The binder covers a patch of the target made of a helix rich in aromatic and basic residues, the loop that follows it, and a short strand with an exposed backbone edge. The target is a suppressor of fused domain protein from Bacillota, possibly just one domain of it, and the binder is a nanobody.

Target sequence: GDFWHFVSYGLSELYTKESTDSEYSGYGIELTFKLKKSTNDEEEIKNGCGLLQYVARYIFKTGKVVLPEEYIYMKQTVGIDIQQKSKLTGFLTASDNLAKPLDTPHGKVEFVTLIGATDAELRSVYESETSKLEVRKLLQELGNQITDYNRPVS

Starting nanobody: QVKLQESGGGLVQPGGSLRLSCASSVPISTIDFMGWYRQAPGKQRELVAGILSGGDTIYADSVKGRFTISRDDAKNTVFLQMNSLTTEDTAVYYCNADSFTRGVLEEYWGQGTQVTVSS

Modelled complex:
């Protein structure tokens, strides 16, 4: 599998600066995104960086941390791809299986990967009383963390 | 679902002041972040000032000391007091509200209000 692996930078630094708990003062989160390569990658690479920055901006502005086995439901009707043709409209999250946790001078950093999800998948998680278990089930059904804008759905 | 209504823009001379208001259709205590962005012709929209639900504020370096963001929960309104205005402050100013609750990202924008600083 050929894929692009996007990694955010700066979320863990900001989180560390705001914390006074010694265990968590150096403990933070960065976002990743793995996108299947395609024939017209240049704009999709820029878009992938933009998607990470978009999500990171909301974490920063709201002060809310995104953890593994959660989701990001943007309630949009168009795909997250540059041409807006994909049925993937938001994200599930998981611990990144390639970017392992790191110790840094600012503390531990963990990587949480965004995995494209359809509106139907996101709605089922949003409406579930046990959303984390539903995300876990969906992640298992997908079987990998690489987003394919054209993956078969429902 | 959240409606934002801006008011207070207009024409002002350099050195003057304006106060922008942004009224929300829902209690602003339920919104994680409210703020003001501006966009001058040919430029990207940029954050001017923001206020978090807990009261913490942030400001762009270009406006620190001149602009003050505040909120009035009883009126469901966020204000931007703009003092010592220069022609470089000329832009359309947009009110923004963001929330991230139970996995749902919600982003709302007002229609914008024009601020023109000109002699």
């Amino acid at each position: 599998g050929d894929f692009w692996h996007f990694v955010s930078y700066g979320l863990s630094e900001l989180y560390t600066k705001e914390s006074t708990d010694s265990e968590y003062s150096g403990y933070g989160i960065e976002l990743t995104f793995k996108l299947k390569k395609s024939t017209n990658d240049e704009e999709e690479i820029k878009n992938g960086c933009g998607l990470l920055q978009y999500v990171a901006r909301y974490i920063f502005k709201t002060g809310k941390v995104v953890l593994p086995e959660e989701y990001i439901y943007m309630k949009q009707t168009v795909g997250i791809d540059i041409q807006q043709k994909s049925k993937l409209t938001g994200f599930l999250t998981a611990s990144d299986n390639l970017a392992k946790p790191l110790d840094t001078p600012h503390g531990k950093v963990e990587f949480v990967t965004l995995i494209g999800a359809t509106d139907a998948e996101l709605r089922s998680v949003y409406e579930s009383e046990t959303s984390k278990l539903e995300v876990r089930k969906l992640l298992q059904e997908l079987g990998n963390q690489i987003t394919d804008y054209n993956r078969p759905v429902s | 679902q959240v409606k934002l209504q801006e008011s207070g823009g207009g024409l002002v001379q350099p050195g003057g002041s304006l106060r922008l208001s942004c009224a929300s259709s829902v209690p602003i205590s339920t919104i994680d972040f409210m703020g003001w962005y501006r966009q001058a012709p040919g430029k990207q929209r940029e954050l001017v000032a923001g206020i978090l639900s807990g009261g913490d504020t942030i400001y762009a370096d270009s406006v620190k000391g001149r602009f003050t963001i505040s909120r009035d929960d009883a009126k469901n309104t966020v204000f931007l007091q703009m003092n010592s205005l220069t022609t470089e402050d000329t832009a359309v100013y947009y009110c923004n509200a963001d929330s991230f609750t139970r996995g749902v990202l919600e982003e709302y924008w007002g229609q914008g209000t024009q601020v023109t600083v000109s002699s």

Numbering is sequential along each chain, with no antibody scheme applied. All structures and binding effects here are model predictions, so experiments could tell a different story. Each trial mutates the nanobody and is compared with the reference, the best design up to that point.

Trial 1 makes F100W and L105P in CDR3. F100 rests on the target's T62, K64, V66 and I72, while L105 touches Y58, I72 and M74 and pairs its backbone with Y73. The variant is predicted to bind worse and is dropped. It has no reliable pose, so neither mutation can be singled out.

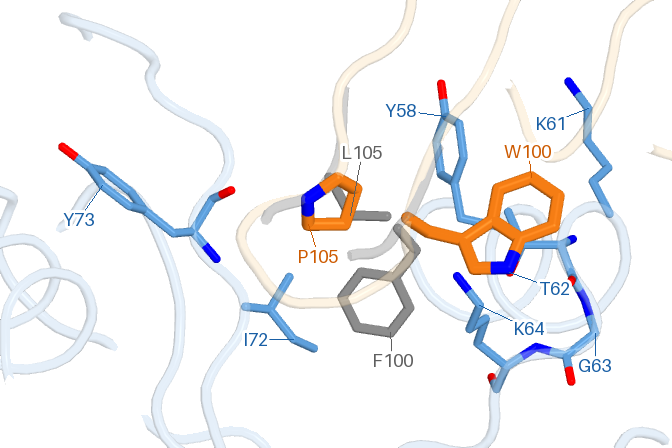
F100W and L105P overlaid on the reference pose near target Y58, K64, I72 and Y73, with old side chains gray, new ones orange and target residues blue. Dashes in these pictures mark polar contacts in a single prediction; only those that persist from model to model count as bonds in the text.

Trial 2 combines N96L and V104E. N96 hydrogen-bonds to the target's K61, and V104 lies against Y73, K75 and Y126. What the pair produces is much weaker predicted binding. The model cannot place the binder with confidence, but removing a lysine's polar partner and putting a charge against aromatic rings could both be costly.

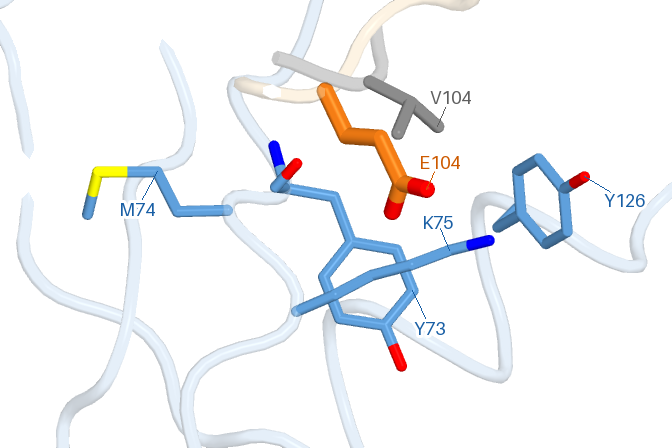
V104E overlaid on the reference pose beside target Y73, K75 and Y126.

Trial 3 changes CDR2 with L52R and T57I. L52 touches the target's T62, and T57 has no consistent partner. The predicted verdict is strongly stabilizing for binding, and this becomes the reference. R52 forms a salt bridge with target E18, hydrogen-bonds to the backbone of F60 and K61, and lies along K61, T62 and G63. Arginine suits the exposed carbonyls at a helix end, and I57 still makes no lasting contact, so R52 is the likelier contributor, though it is not tested alone.

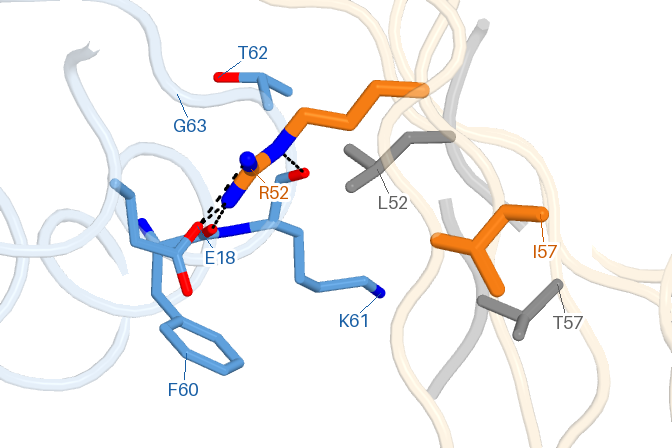
L52R and T57I, with target E18, F60, K61, T62 and G63.

Trial 4 brings in F100P and V104M. F100 now sits on the target's K64, V66 and I72, and V104 on Y73, K75 and Y126. Predicted binding is far down against the reference. P100 loses steady contact, and M104 keeps Y73 and K75 but misses Y126. Either loss could matter, and proline may also distort the loop here.

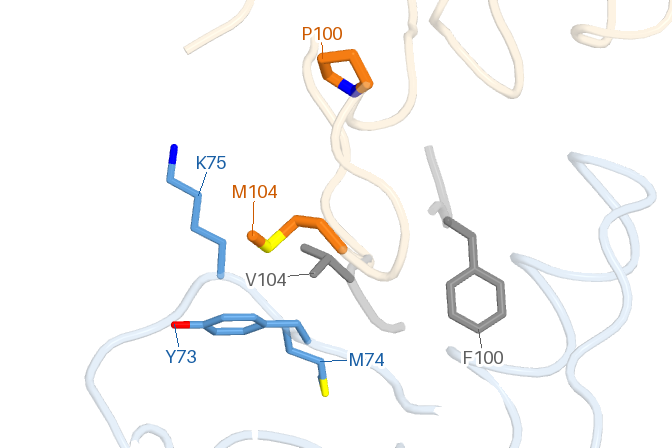
F100P and V104M near target Y73, M74 and K75, with the old binder overlaid on the new pose.

Trial 5 pairs D56N in CDR2 with E106D in CDR3. The old residues only graze the target's E18 and Y58, respectively. This variant may well bind less tightly than the reference, the model suggests. N56 has no regular partner, D106 gains a backbone hydrogen bond involving Y58, and the binder's F100 leaves target I72. That lost packing may outweigh the new bond.

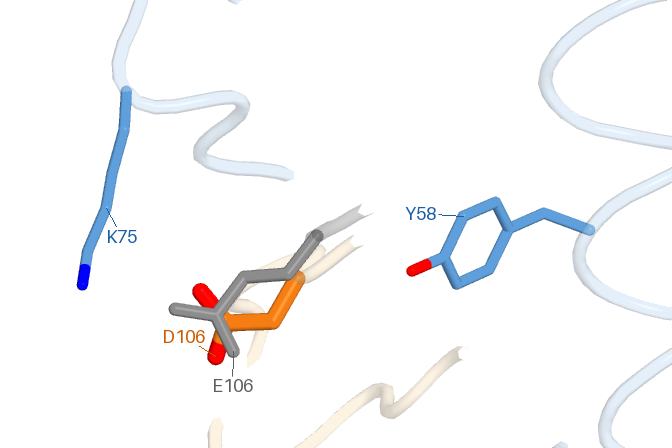
E106D, with target Y58 and K75.

Trial 6 tries F33W in CDR1 and R102S in CDR3. F33 leans on the target's K61 and T62, and R102 uses its backbone to bond with Y71. With these mutations, the binder is expected to grip worse. Both positions keep their contacts, but framework Y37 stops packing against target K61. The bulkier tryptophan might disturb the lysine's surroundings, though the serine could also be responsible.

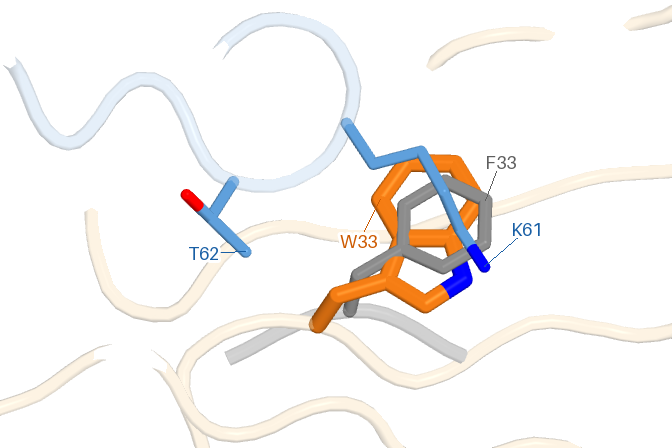
F33W, with target K61 and T62.

Trial 7 is D98Y alone, in CDR3. D98 touches the target's Y58 and forms a salt bridge with K61. The variant is predicted to bind worse and is set aside. Tyrosine contacts both residues, but the salt bridge is gone, as is the hydrogen bond from the binder's N96 to K61. Aromatic packing seems a poor exchange for satisfying that lysine's charge.

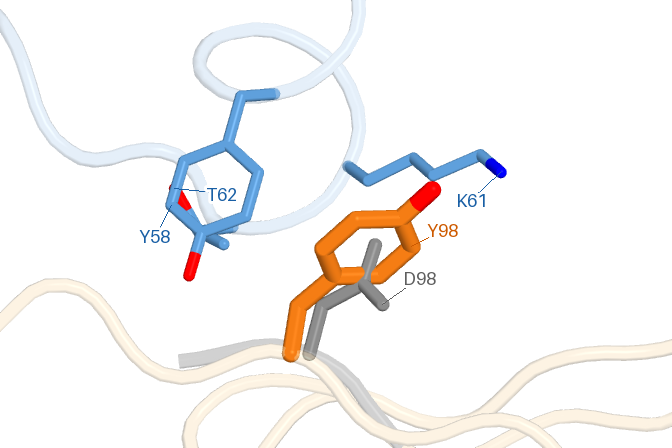
D98Y, with target Y58, K61 and T62.

Trial 8 makes R102Y and G103K, where the binder's backbone bonds to the target's Y71 and Y73. The computed result is much weaker binding. Both bonds survive, and K103 adds a salt bridge to target E70, a hydrogen bond to the V65 backbone and packing on Y71. These contacts don't explain the drop. Possibly the loop needs a backbone shape that comes easily only to glycine.

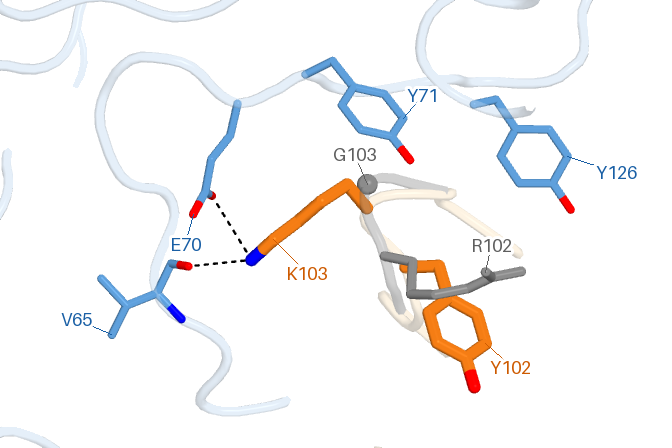
G103K and R102Y, with target V65, E70, Y71 and Y126.

Trial 9 takes L105P by itself. L105 nestles among the target's Y54, Y58, I72 and M74 and shares a backbone hydrogen bond with Y73. The mutation is predicted to stabilize binding and is carried forward. Proline has no amide hydrogen and gives up that bond, but it keeps the same hydrophobic neighbors, and the binder's D98 gains packing on K61. The ring probably stiffens CDR3 in a useful shape. This casts suspicion on F100W in trial 1, although the reference was different then.

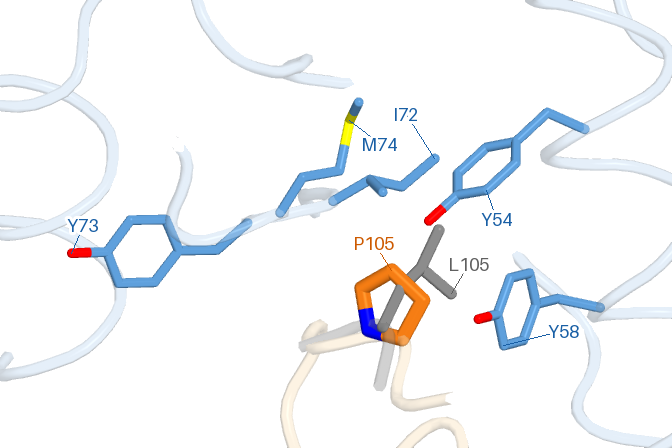
L105P, with target Y54, Y58, I72, Y73 and M74.

Trial 10 is S99G, at a CDR3 residue that just brushes the target's Y58 and T62. Computed binding falls far below the reference. G99 only skims Y58, and the neighboring F100 loses target V66, while the binder's E107 gains a salt bridge to K61. Serine probably supports the loop's shape, which glycine would loosen.

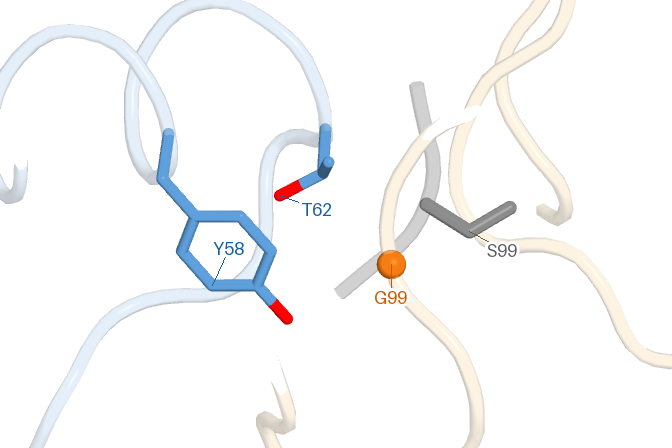
S99G, with target Y58 and T62.

Trial 11 combines I31F in CDR1 with F100W. I31 makes no lasting target contact, and F100 covers the target's T62, K64, V66 and I72. The prediction is that this variant may well bind less tightly. F31 stays clear, while W100 trades T62 for Y58 and I59. As in trial 1, tryptophan may be too bulky here, but again it is not tested alone.

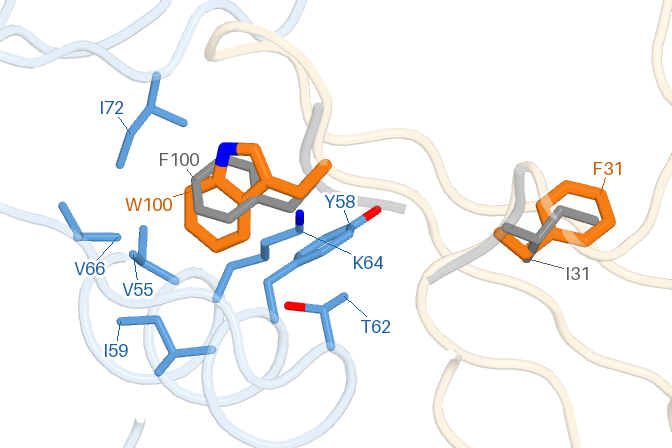
F100W and I31F, with target Y58, I59, T62, K64, V66 and I72.

Trial 12 makes R52K and E107D, both conserving charge. R52 bonds to the target's F60 and K61 backbone and rests on T62 and G63, while E107 lightly touches Y58. The modelled grip is worse. K52 reaches E18 and keeps the F60 bond, but loses the K61 bond and the T62 and G63 contacts. D107 changes little. Lysine's single amino group likely cannot span the helix end as arginine does.

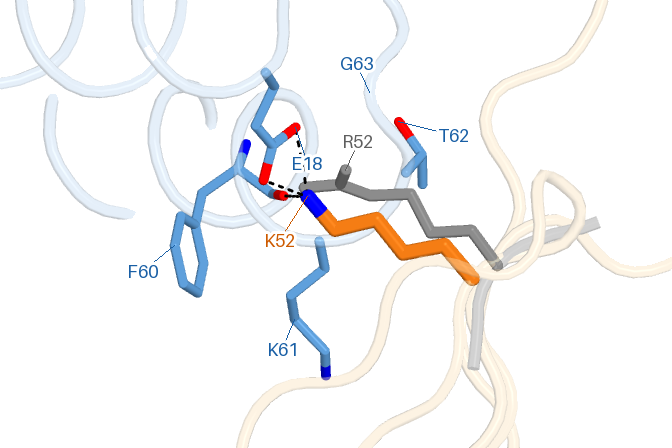
R52K, with target E18, F60, K61, T62 and G63.

Trial 13 pairs R52T with F100L, replacing the arginine at the target's helix end and the ring over T62, K64, V66 and I72. The variant is predicted to bind far worse and is discarded. T52 hardly reaches target K61, and L100 holds only K64, by packing and a backbone hydrogen bond. Threonine looks too short to replace arginine's bonds, though both positions lose contacts.

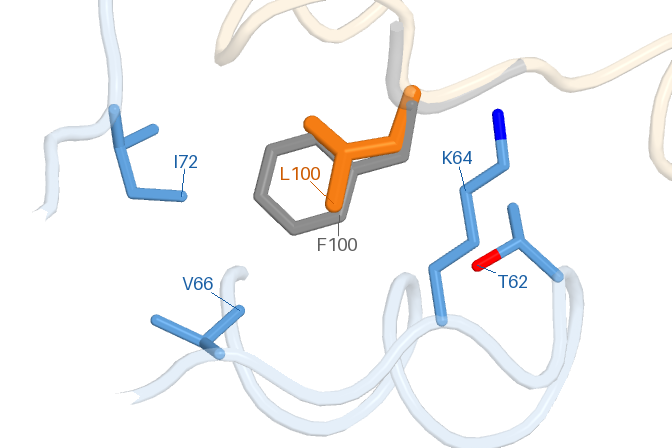
F100L, with target T62, K64, V66 and I72.

Trial 14 combines R52S and S99G. R52 engages the target from F60 to G63, and S99 grazes Y58 and T62. Together they produce much weaker predicted binding. No dependable pose emerges. S99G is already costly alone, so the share due to R52S is unknown.

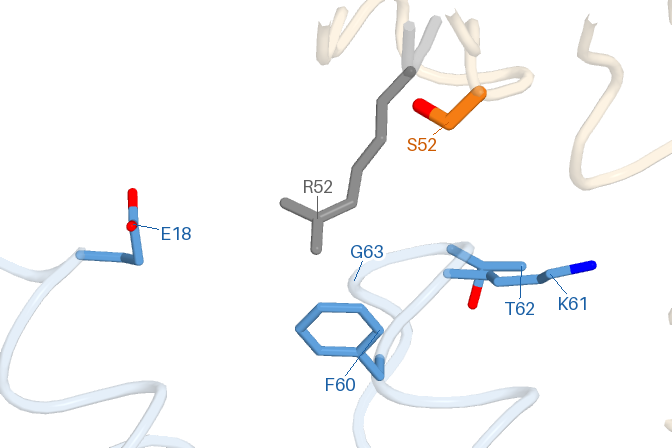
R52S, with target E18, F60, K61, T62 and G63.

Trial 15 is G103L alone, at the glycine whose backbone pairs with the target's Y73. The predicted verdict is strongly destabilizing for binding. The binder adopts a different pose, with L103 against target L51, Y54, M74, Q76 and I80 and bonded to the Q76 backbone. Taken with trial 8, this suggests that a large side chain here is hard to accommodate, even when it finds new partners.

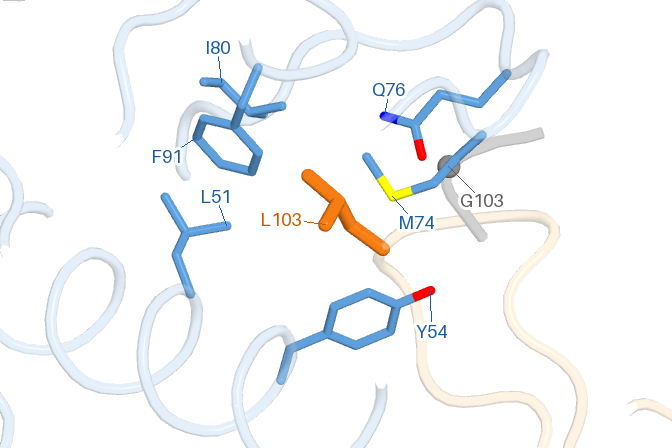
G103L near target L51, Y54, M74, Q76 and I80, with the old binder overlaid on the new pose.

Trial 16 makes I31L and F100L. I31 has no regular target partner, and F100 lies over the target's T62, K64, V66 and I72. Predicted binding is up, and this becomes the reference. L31 stays out of contact, while L100 packs only against K64 and adds a backbone hydrogen bond to it. That bond may help, or L31 may act indirectly. Either way, R52T now looks the likelier cause of the drop in trial 13.

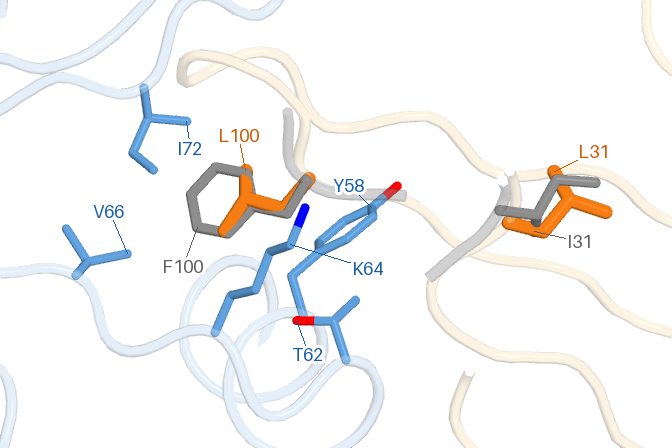
F100L and I31L, with target Y58, T62, K64, V66 and I72.

Trial 17 tries L100F with E106Q. L100 touches and bonds to the target's K64, and E106 sits at the edge of Y58. This variant may well bind less tightly, according to the model. F100 packs on T62, K64 and V66 but lacks the backbone bond, while Q106 still only grazes Y58. That fits a preference for leucine, although losing a negative charge near a basic surface could also contribute.

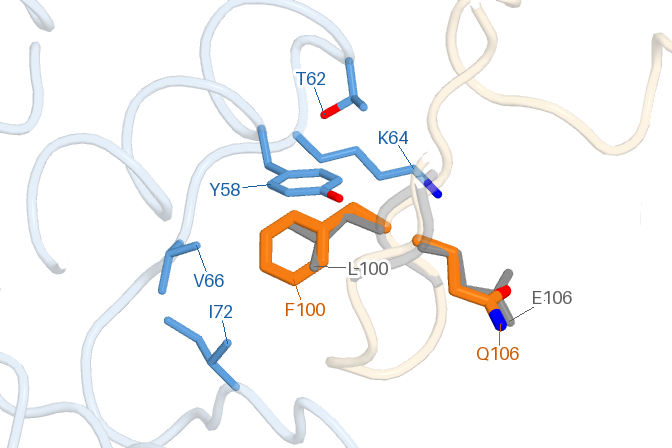
L100F and E106Q, with target Y58, T62, K64, V66 and I72.

The best design overall comes from trial 16 and carries I31L, L52R, T57I, F100L and L105P. It is predicted to bind far better than the starting nanobody, with a confidently modelled interface.

Final sequence: QVKLQESGGGLVQPGGSLRLSCASSVPISTLDFMGWYRQAPGKQRELVAGIRSGGDIIYADSVKGRFTISRDDAKNTVFLQMNSLTTEDTAVYYCNADSLTRGVPEEYWGQGTQVTVSS

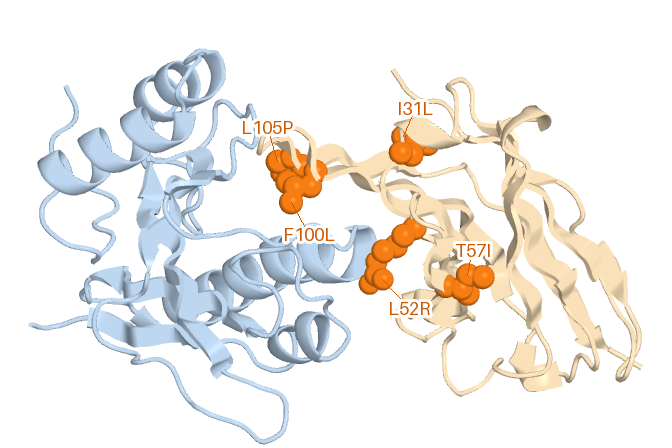
The whole final complex, with the target pale blue, the binder pale orange and the side chains that differ from the start as orange spheres.

For this target, the predictions favor polar and acidic partners for its basic residues. The binder's Y37, N96 and D98 surround target K61, with F33 packed alongside. Binder D98 and E107 pair with target R57, and binder D32 with target K64. At binder position 52, they favor arginine, which reaches the backbone at the helix end.

In CDR3, they favor backbone bonds to target K64, Y71 and Y73, along with compact hydrophobic side chains: leucine at 100, valine at 104 against target Y73, K75 and Y126, and proline at 105 against target Y54, Y58, I72 and M74. S99 and G103 seem worth keeping for the loop's shape.

The clearest things to avoid are tyrosine at 98, glycine at 99 and bulk at 103. Shorter residues at 52, tryptophan or proline at 100 and a negative charge at 104 also look unfavorable, though that evidence comes only from paired mutations.